Client: An arginine sits just past a greasy patch of isoleucines on a helix of my target, a bacterial flagellar FlbD family protein. My binder is a nanobody.

Target: MIKLTRLNGSELYLNQDLIKSIEEKPDTTIELINGDRILVREQPDEIIDRIIAFRLRIVRLAGGDAQTTQSNVKSTNSFSFFPYF

Starting nanobody: QVQLQESGGGLVQAGGSLRLSCAASGRTDSLLFIGWFRQAPGKEREFVATVLLEFGIFVYADFVKGRFTLSRDNAKNMVYLQMNSLKPEDTAVYYCGAATRYGSLKDESNYDYWGQGTQVTVSS

Modelled complex:
Amino acid sequence: MIKLTRLNGSELYLNQDLIKSIEEKPDTTIELINGDRILVREQPDEIIDRIIAFRLRIVRLAGGDAQTTQSNVKSTNSFSFFPYF
Amino acid sequence: QVQLQESGGGLVQAGGSLRLSCAASGRTDSLLFIGWFRQAPGKEREFVATVLLEFGIFVYADFVKGRFTLSRDNAKNMVYLQMNSLKPEDTAVYYCGAATRYGSLKDESNYDYWGQGTQVTVSS
Repeated sequence: MIKLTRLNGSELYLNQDLIKSIEEKPDTTIELINGDRILVREQPDEIIDRIIAFRLRIVRLAGGDAQTTQSNVKSTNSFSFFPYF
Repeated sequence: QVQLQESGGGLVQAGGSLRLSCAASGRTDSLLFIGWFRQAPGKEREFVATVLLEFGIFVYADFVKGRFTLSRDNAKNMVYLQMNSLKPEDTAVYYCGAATRYGSLKDESNYDYWGQGTQVTVSS
């Protein structure tokens, strides 16, 4: 779940797996896989950053060692989806 | 290394449609974004649309306004840009780009690999 802000300032928690597409029109519009649309204050890059950050938190909570220095390629590959910019 | 090859450009009348294709080959398992930019004469390259490959999320520039649809075929390592309701201002060279690091999806400097471009010309 990622936390987002509706245009009216109310908060929502969205399951990122439901997101189909993101577009600015000029407000950020999230289209869900069911065709519903949600307008939010966050820009597309901010939404993507939150999705990536959530993935990183899940990996850490699953006991995965994000320290991949003794890791093999498979651990590095999983971590590579969460880049440092 | 990754190689990108665009196809599907051409001349079309205003209101018409084109479908651009981008074929990715090489070490495609490291790609995080693949998408489209365009460059009109005398202008800088501007973002059109991209897909986050791990998440299957499509992101579009504001000028698209529902006219373009990005899609992909993972089995063929293909990304498609369906362009409908084309306008003369859509005339540009369209480039396929791919990124191996997360960053600003609209910033061309974040994309590590580029195709040679395909010309799209929309006549009035």

Consultant: That is the target's Arg55, numbering sequentially along each chain rather than by an antibody scheme. Every structure and outcome here is computed, with no experimental check.

Client: The first variant puts methionine in place of the binder's Ile57 and valine in place of Tyr102. Ile57, in CDR2, rests on the target's Ile19 and Ile22; Tyr102, in CDR3, on its Ile52.

Consultant: The pair is predicted to impair binding, and no reliable pose emerges. Both replacements are hydrophobic, so shape may matter at one or both positions.

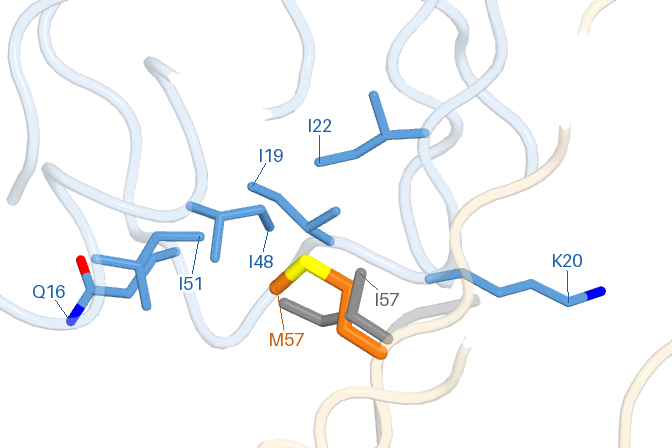
Methionine in place of Ile57 near the target's Ile19 and Ile22, with the old side chain gray, the new one orange and target residues blue. Dashes in these pictures mark polar contacts in a single prediction; the text counts only contacts that most of the models share.

Client: What about glutamine in place of Tyr102, with proline in place of Leu32, a CDR1 residue lacking steady contact?

Consultant: Predicted binding is about unchanged. The pose shifts, Gln102 only grazes the target's Ile52, and Pro32 stays unengaged. The tyrosine's packing seems dispensable.

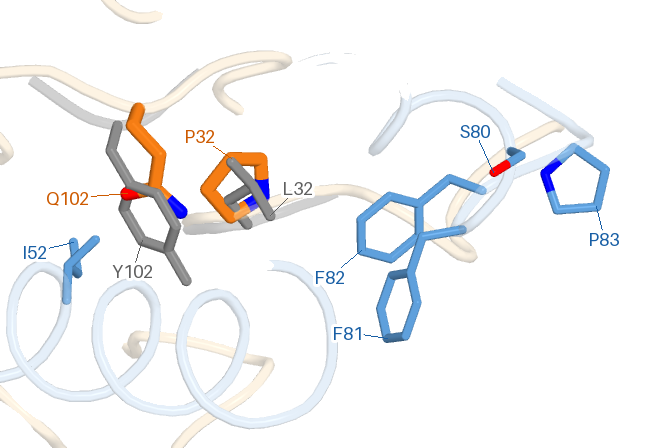
Glutamine in place of Tyr102 and proline in place of Leu32, with the target's Ile52 and Phe82.

Client: And histidine in place of Tyr102, with alanine in place of Phe58, whose backbone hydrogen-bonds to the target's Lys20 and Ile22?

Consultant: This is predicted to improve binding greatly and becomes the working design. Ala58 keeps the backbone bonds, while His102 packs against the target's Ile52 and Asp49 and hydrogen-bonds to the latter. In the shifted pose, the binder's Phe33 meets the target's Ile48, and Val59 its Ile22 and Pro44. A small polar ring plausibly suits this border between greasy and acidic surface, though either mutation could be responsible.

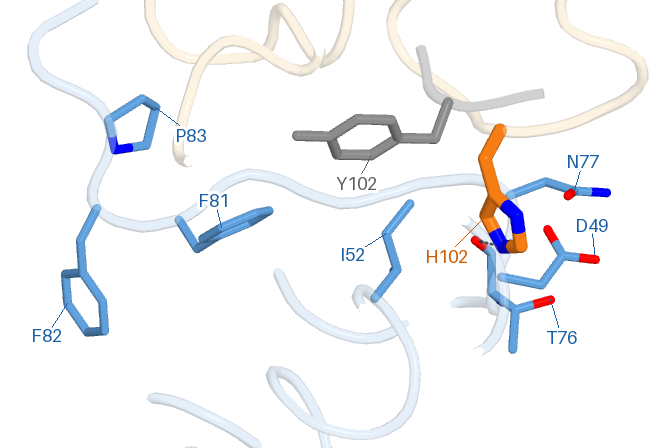
Histidine in place of Tyr102, with the target's Asp49 and Ile52.

Client: Next is glycine in place of Leu52, which leans on the target's Ile48, and serine in place of Arg101, which has no steady partner.

Consultant: Together they are predicted to impair binding severely, leaving no dependable pose. Glycine may remove hydrophobic cover and loosen CDR2, but the serine could contribute.

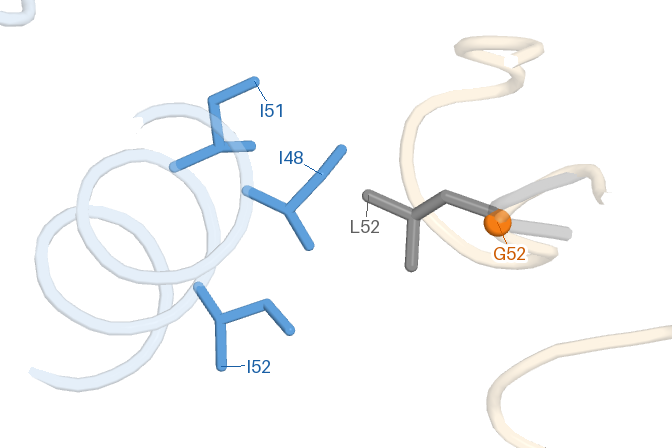
Glycine in place of Leu52, overlaid on the earlier pose near the target's Ile48 and Ile51.

Client: Suppose aspartate goes in place of Ile57, against the target's Ile19 and Ile22, and tyrosine in place of Thr28, which brushes its Phe85.

Consultant: The variant is predicted to impair binding badly and has no trustworthy pose. Burying a charge among isoleucines is a likely cost, although the tyrosine's share is unknown.

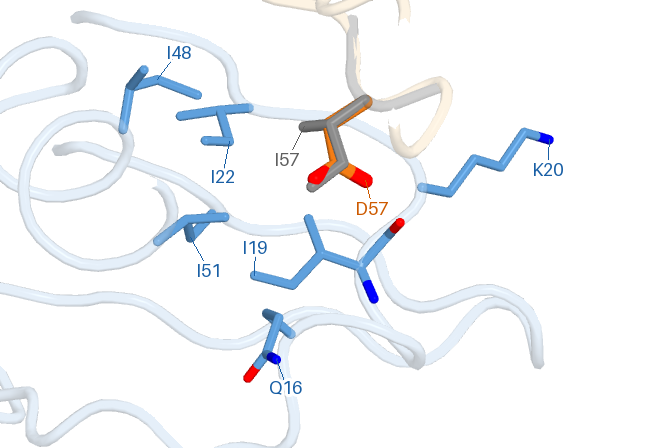
Aspartate in place of Ile57, overlaid on the earlier pose near the target's Ile19 and Ile22.

Client: How about valine in place of Ala58, on the target's strand, and alanine in place of Ser109, which has no steady contact?

Consultant: They are predicted to improve binding, and both join the working design. Val58 keeps the backbone bonds and Ala109 stays unengaged. The binder's Phe55 now reaches the target's Gln16, and His102 packs on and hydrogen-bonds to its Asp45. Valine favors strand geometry and may steady the pairing, though its effect isn't isolated.

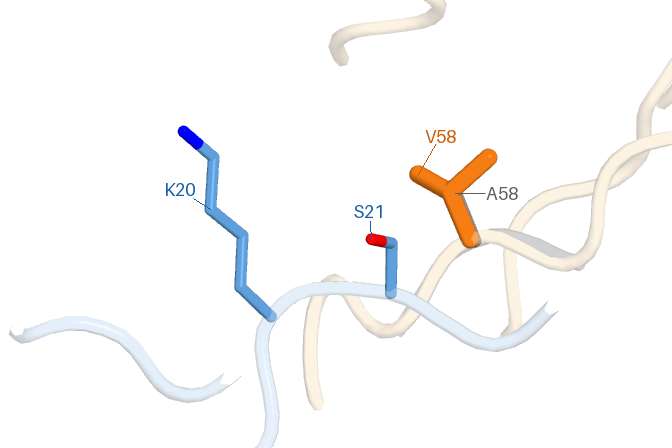
Valine in place of Ala58, with the target's Lys20 and Ser21.

Client: What of arginine in place of Leu31, which lies against the target's Phe85?

Consultant: That alone is predicted to impair binding. Arg31 finds no steady partner, and His102 loses the target's Asp45. A charged side chain probably suits the aromatic tail less well than leucine.

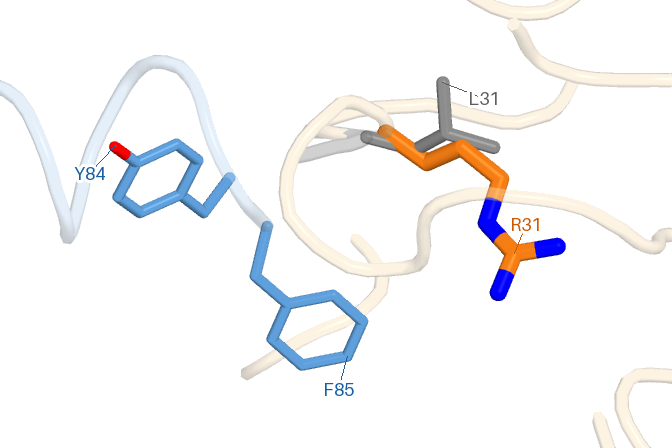
Arginine in place of Leu31, with the target's Tyr84 and Phe85.

Client: Now proline in place of Val58, which pairs with the target's Lys20 and Ile22, and isoleucine in place of the unengaged Ser30.

Consultant: Here the mutations are predicted to impair binding sharply. Pro58 packs on the target's Ser21 and keeps the Ile22 bond but loses the one to Lys20, while Ile30 stays unengaged. The pose shifts, and His102 leaves the target's Asp45 and Ile48. Proline has no backbone NH to donate, which likely disrupts the strand pairing.

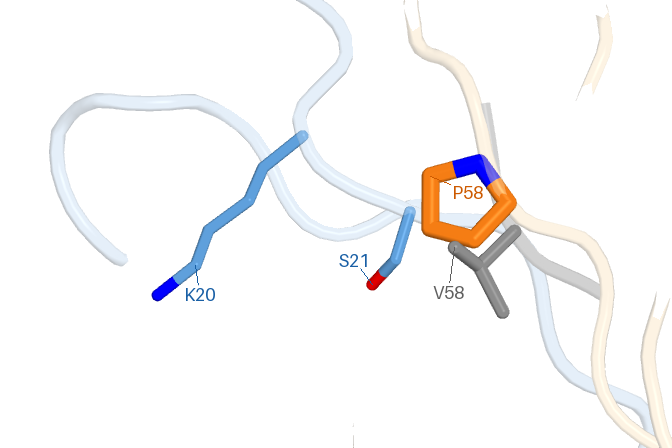
Proline in place of Val58, with the target's Lys20 and Ser21.

Client: Take tyrosine in place of Leu32, now against the target's Phe82, and alanine in place of Leu105, which covers its Asp45 and Ile48.

Consultant: The combination is predicted to impair binding heavily. Ala105 retains a backbone bond to Asp45 but loses the packing, and Tyr32 just skims the target's Tyr84. The binder shifts, gaining backbone bonds to the target's Glu24 while His102 loses its Asp45 bond. Lost hydrophobic contact at either position could explain it.

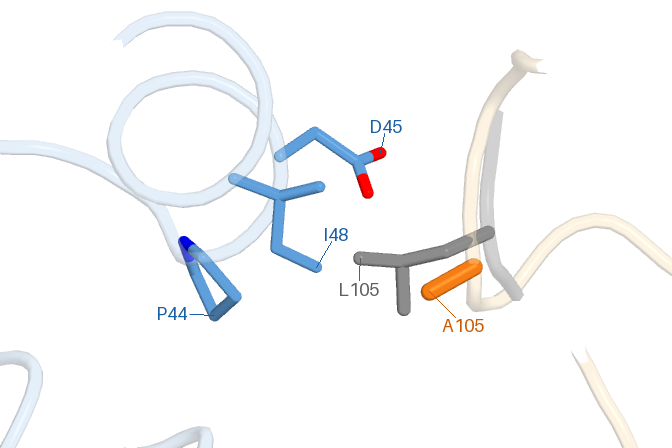
Alanine in place of Leu105, with the target's Pro44, Asp45 and Ile48.

Client: Then tyrosine in place of His102, which bonds to the target's Asp45 and Asp49, and arginine in place of Lys106, which forms a salt bridge with its Glu24?

Consultant: This variant is predicted to impair binding greatly. In a shifted pose, Arg106 bridges to both Glu24 and Asp45, but Tyr102 keeps only the target's Ile52. The extra salt bridge apparently cannot offset what is lost.

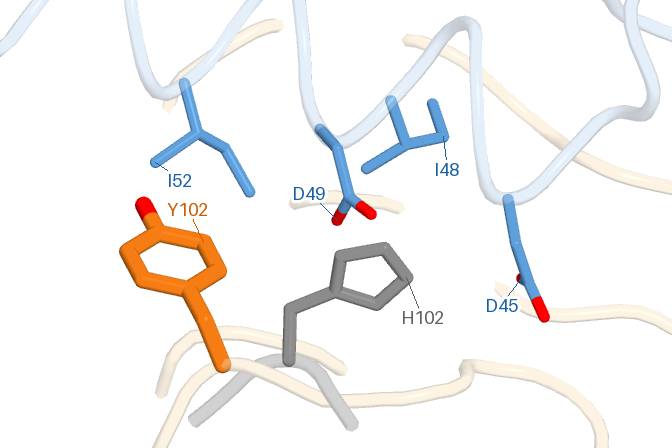
Tyrosine in place of His102, with the target's Asp45, Ile48, Asp49 and Ile52.

Client: Consider serine in place of Glu54, which forms a salt bridge with the target's Arg55, and tyrosine in place of Phe55, which packs on its Gln16, Ile51 and Arg55.

Consultant: These are predicted to impair binding by a wide margin. Ser54 hardly reaches Arg55, Tyr55 loses Gln16, and the shifted pose pulls His102 from the target's Asp45 and Ile48. I suspect the missing charge pair, though the tyrosine's hydroxyl may also interfere.

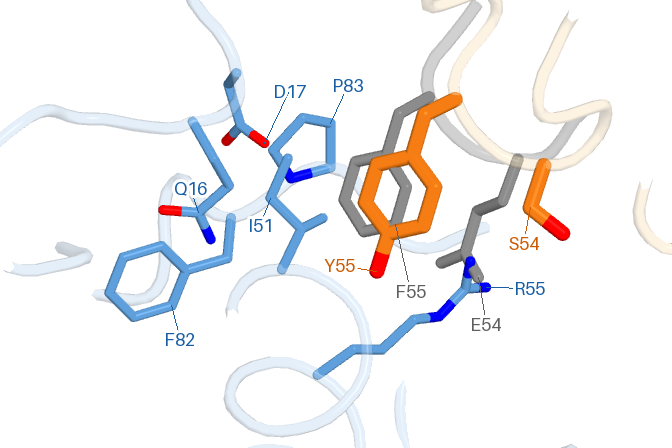
Serine in place of Glu54 and tyrosine in place of Phe55, with the target's Gln16, Ile51 and Arg55.

Client: What does lysine do in place of Gly103, which lightly touches the target's Asp45?

Consultant: It is predicted to improve binding and enters the working design. Lys103 also only grazes Asp45, but the pose shifts and the binder's Leu105 gains the target's Pro44. With no salt bridge, a firmer loop or longer-range attraction to the acidic helix are possible reasons.

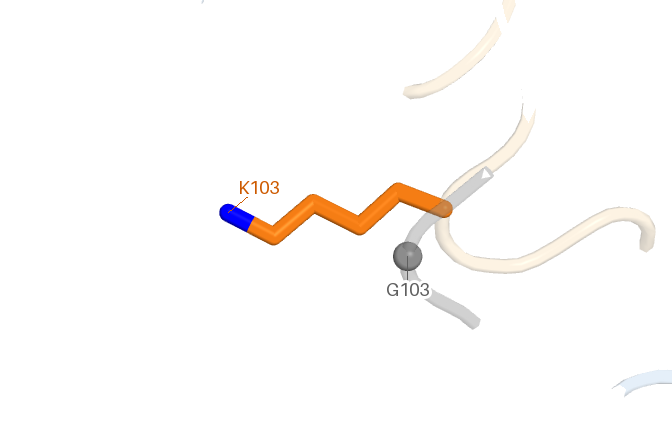
Lysine in place of Gly103, with no target residue close enough to draw.

Client: And phenylalanine in place of Asp29, which brushes the target's Phe82?

Consultant: Predicted binding holds level. Phe29 merely skims the target's Phe81, probably too little to matter.

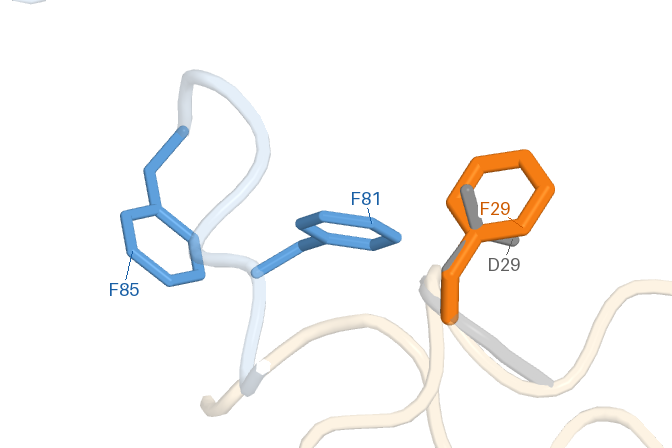
Phenylalanine in place of Asp29, with the target's Phe81 and Phe85.

Client: The same mutation, plus threonine in place of Ile34, which has no steady contact?

Consultant: Again, little changes in the prediction. Neither new residue engages the target, and the binder's Leu32 slips off the target's Ile52 without evident cost.

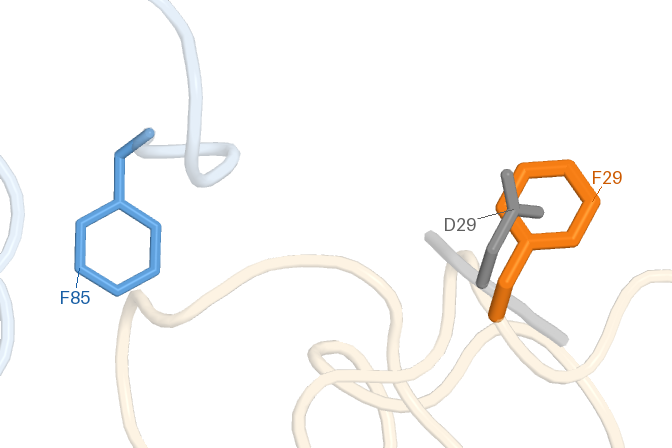
Phenylalanine in place of Asp29, with the target's Phe85.

Client: Or phenylalanine in place of Asp29 with arginine in place of Thr100, also unengaged?

Consultant: Binding is expected to stay much the same. Arg100 finds no partner, and Phe29 grazes the target's Phe82 and Tyr84. Its changing neighbors suggest the tail offers it no fixed pocket.

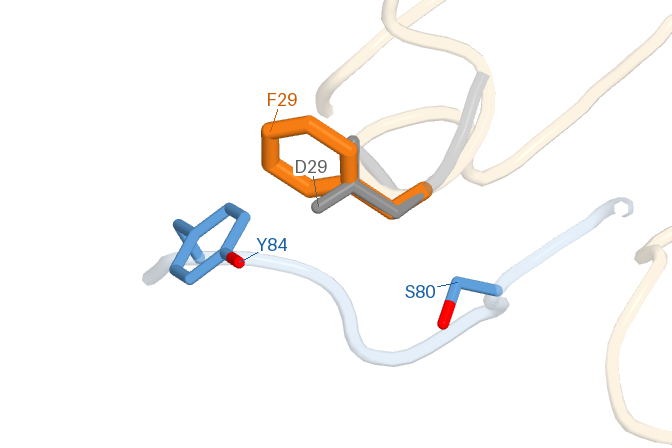
Phenylalanine in place of Asp29 near the target's Ser80 and Tyr84, with the old binder overlaid on the new pose.

Client: How about methionine in place of Ala99, which makes no steady contact?

Consultant: It is predicted to leave binding roughly as it is. Met99 stays off the target, yet the pose shifts and the binder's Leu32, Phe55 and Leu105 each lose some packing. The contacts don't explain why this costs so little.

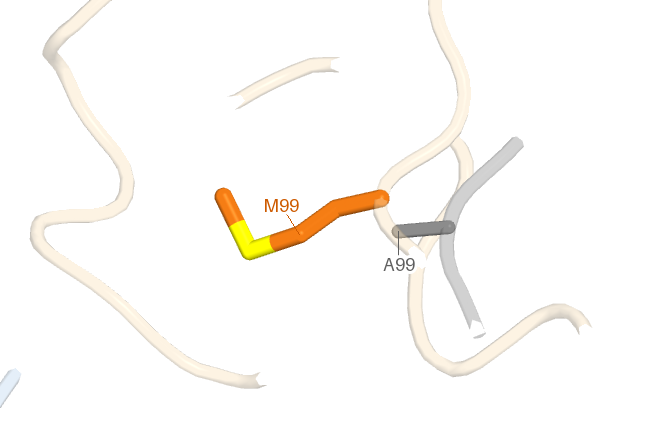
Methionine in place of Ala99, with no target residue close enough to draw.

Client: What about histidine in place of Leu52, now just brushing the target's Ile48 and Ile51, and phenylalanine in place of Glu54, the partner of its Arg55?

Consultant: They are predicted to impair binding drastically, and no credible pose remains. The salt bridge cannot form, and a polar ring replaces leucine beside greasy residues; either could be responsible.

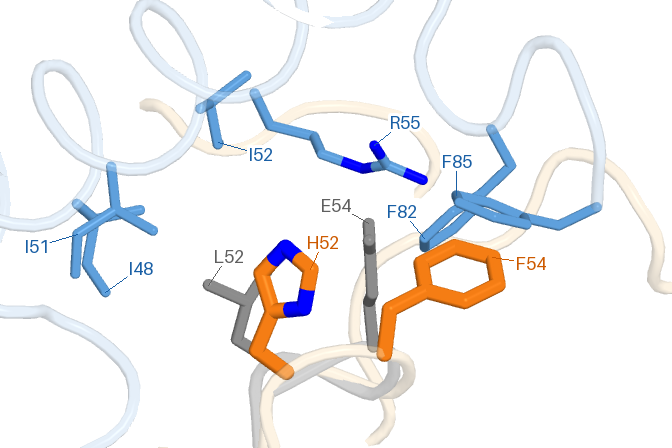
Histidine in place of Leu52 and phenylalanine in place of Glu54, overlaid on the earlier pose near the target's Ile48, Ile51 and Arg55.

Client: And only tyrosine in place of His102, which touches the target's Asp45, Ile48, Asp49 and Ile52?

Consultant: By itself, that is predicted to impair binding greatly. Tyr102 still hydrogen-bonds to both aspartates, but it stops packing on Asp45, and the shifted pose takes the binder's Leu32 off the target's Ile52 and Phe55 off its Gln16. Histidine's advantage may therefore lie in its compact fit more than in hydrogen bonding alone.

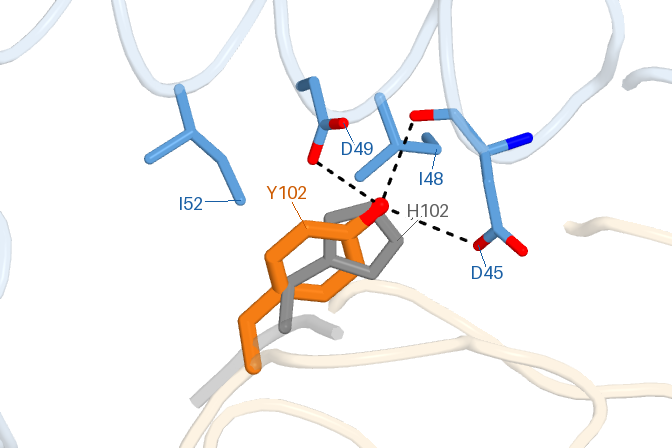
Tyrosine in place of His102, with the target's Asp45, Ile48, Asp49 and Ile52.

Client: Which design comes out best?

Consultant: The one carrying Val58, His102, Lys103 and Ala109. It is predicted to bind far better than the starting nanobody, with a confidently modelled interface.

Final nanobody: QVQLQESGGGLVQAGGSLRLSCAASGRTDSLLFIGWFRQAPGKEREFVATVLLEFGIVVYADFVKGRFTLSRDNAKNMVYLQMNSLKPEDTAVYYCGAATRHKSLKDEANYDYWGQGTQVTVSS

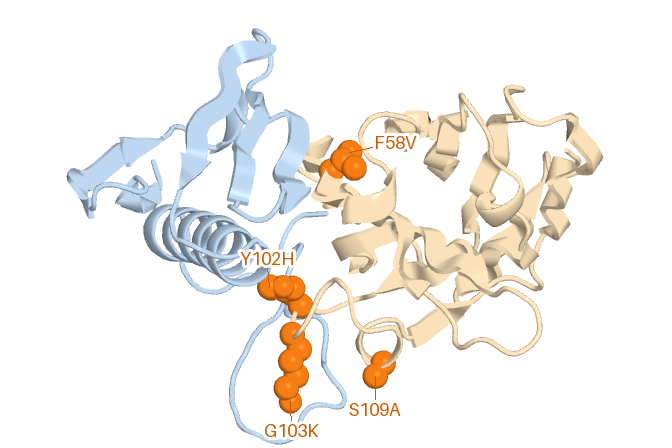
The final complex, with the target pale blue, the binder pale orange and side chains that differ from the start as orange spheres.

Client: So what does this target want from a binder?

Consultant: The predictions favor backbone pairing with the target's Lys20 and Ile22, through a strand-friendly residue such as valine at binder position 58. They favor hydrophobic cover: Ile57 on the target's Ile19 and Ile22, Phe55 on its Ile51, and Phe33, Val59 and Leu105 on its Ile48. Around that, the binder's Glu54 pairs with the target's Arg55, and Lys106 with its Glu24. The clearest individual preferences are histidine over tyrosine at binder position 102, facing the acidic helix, lysine over glycine at 103, and leucine over arginine at 31.

They disfavor proline at binder position 58, a charge at 57, trimming Leu52 or Leu105, and losing the acid at 54, though each of those comes from paired mutations. The changes at binder positions 29, 34, 99 and 100 bring no predicted gain.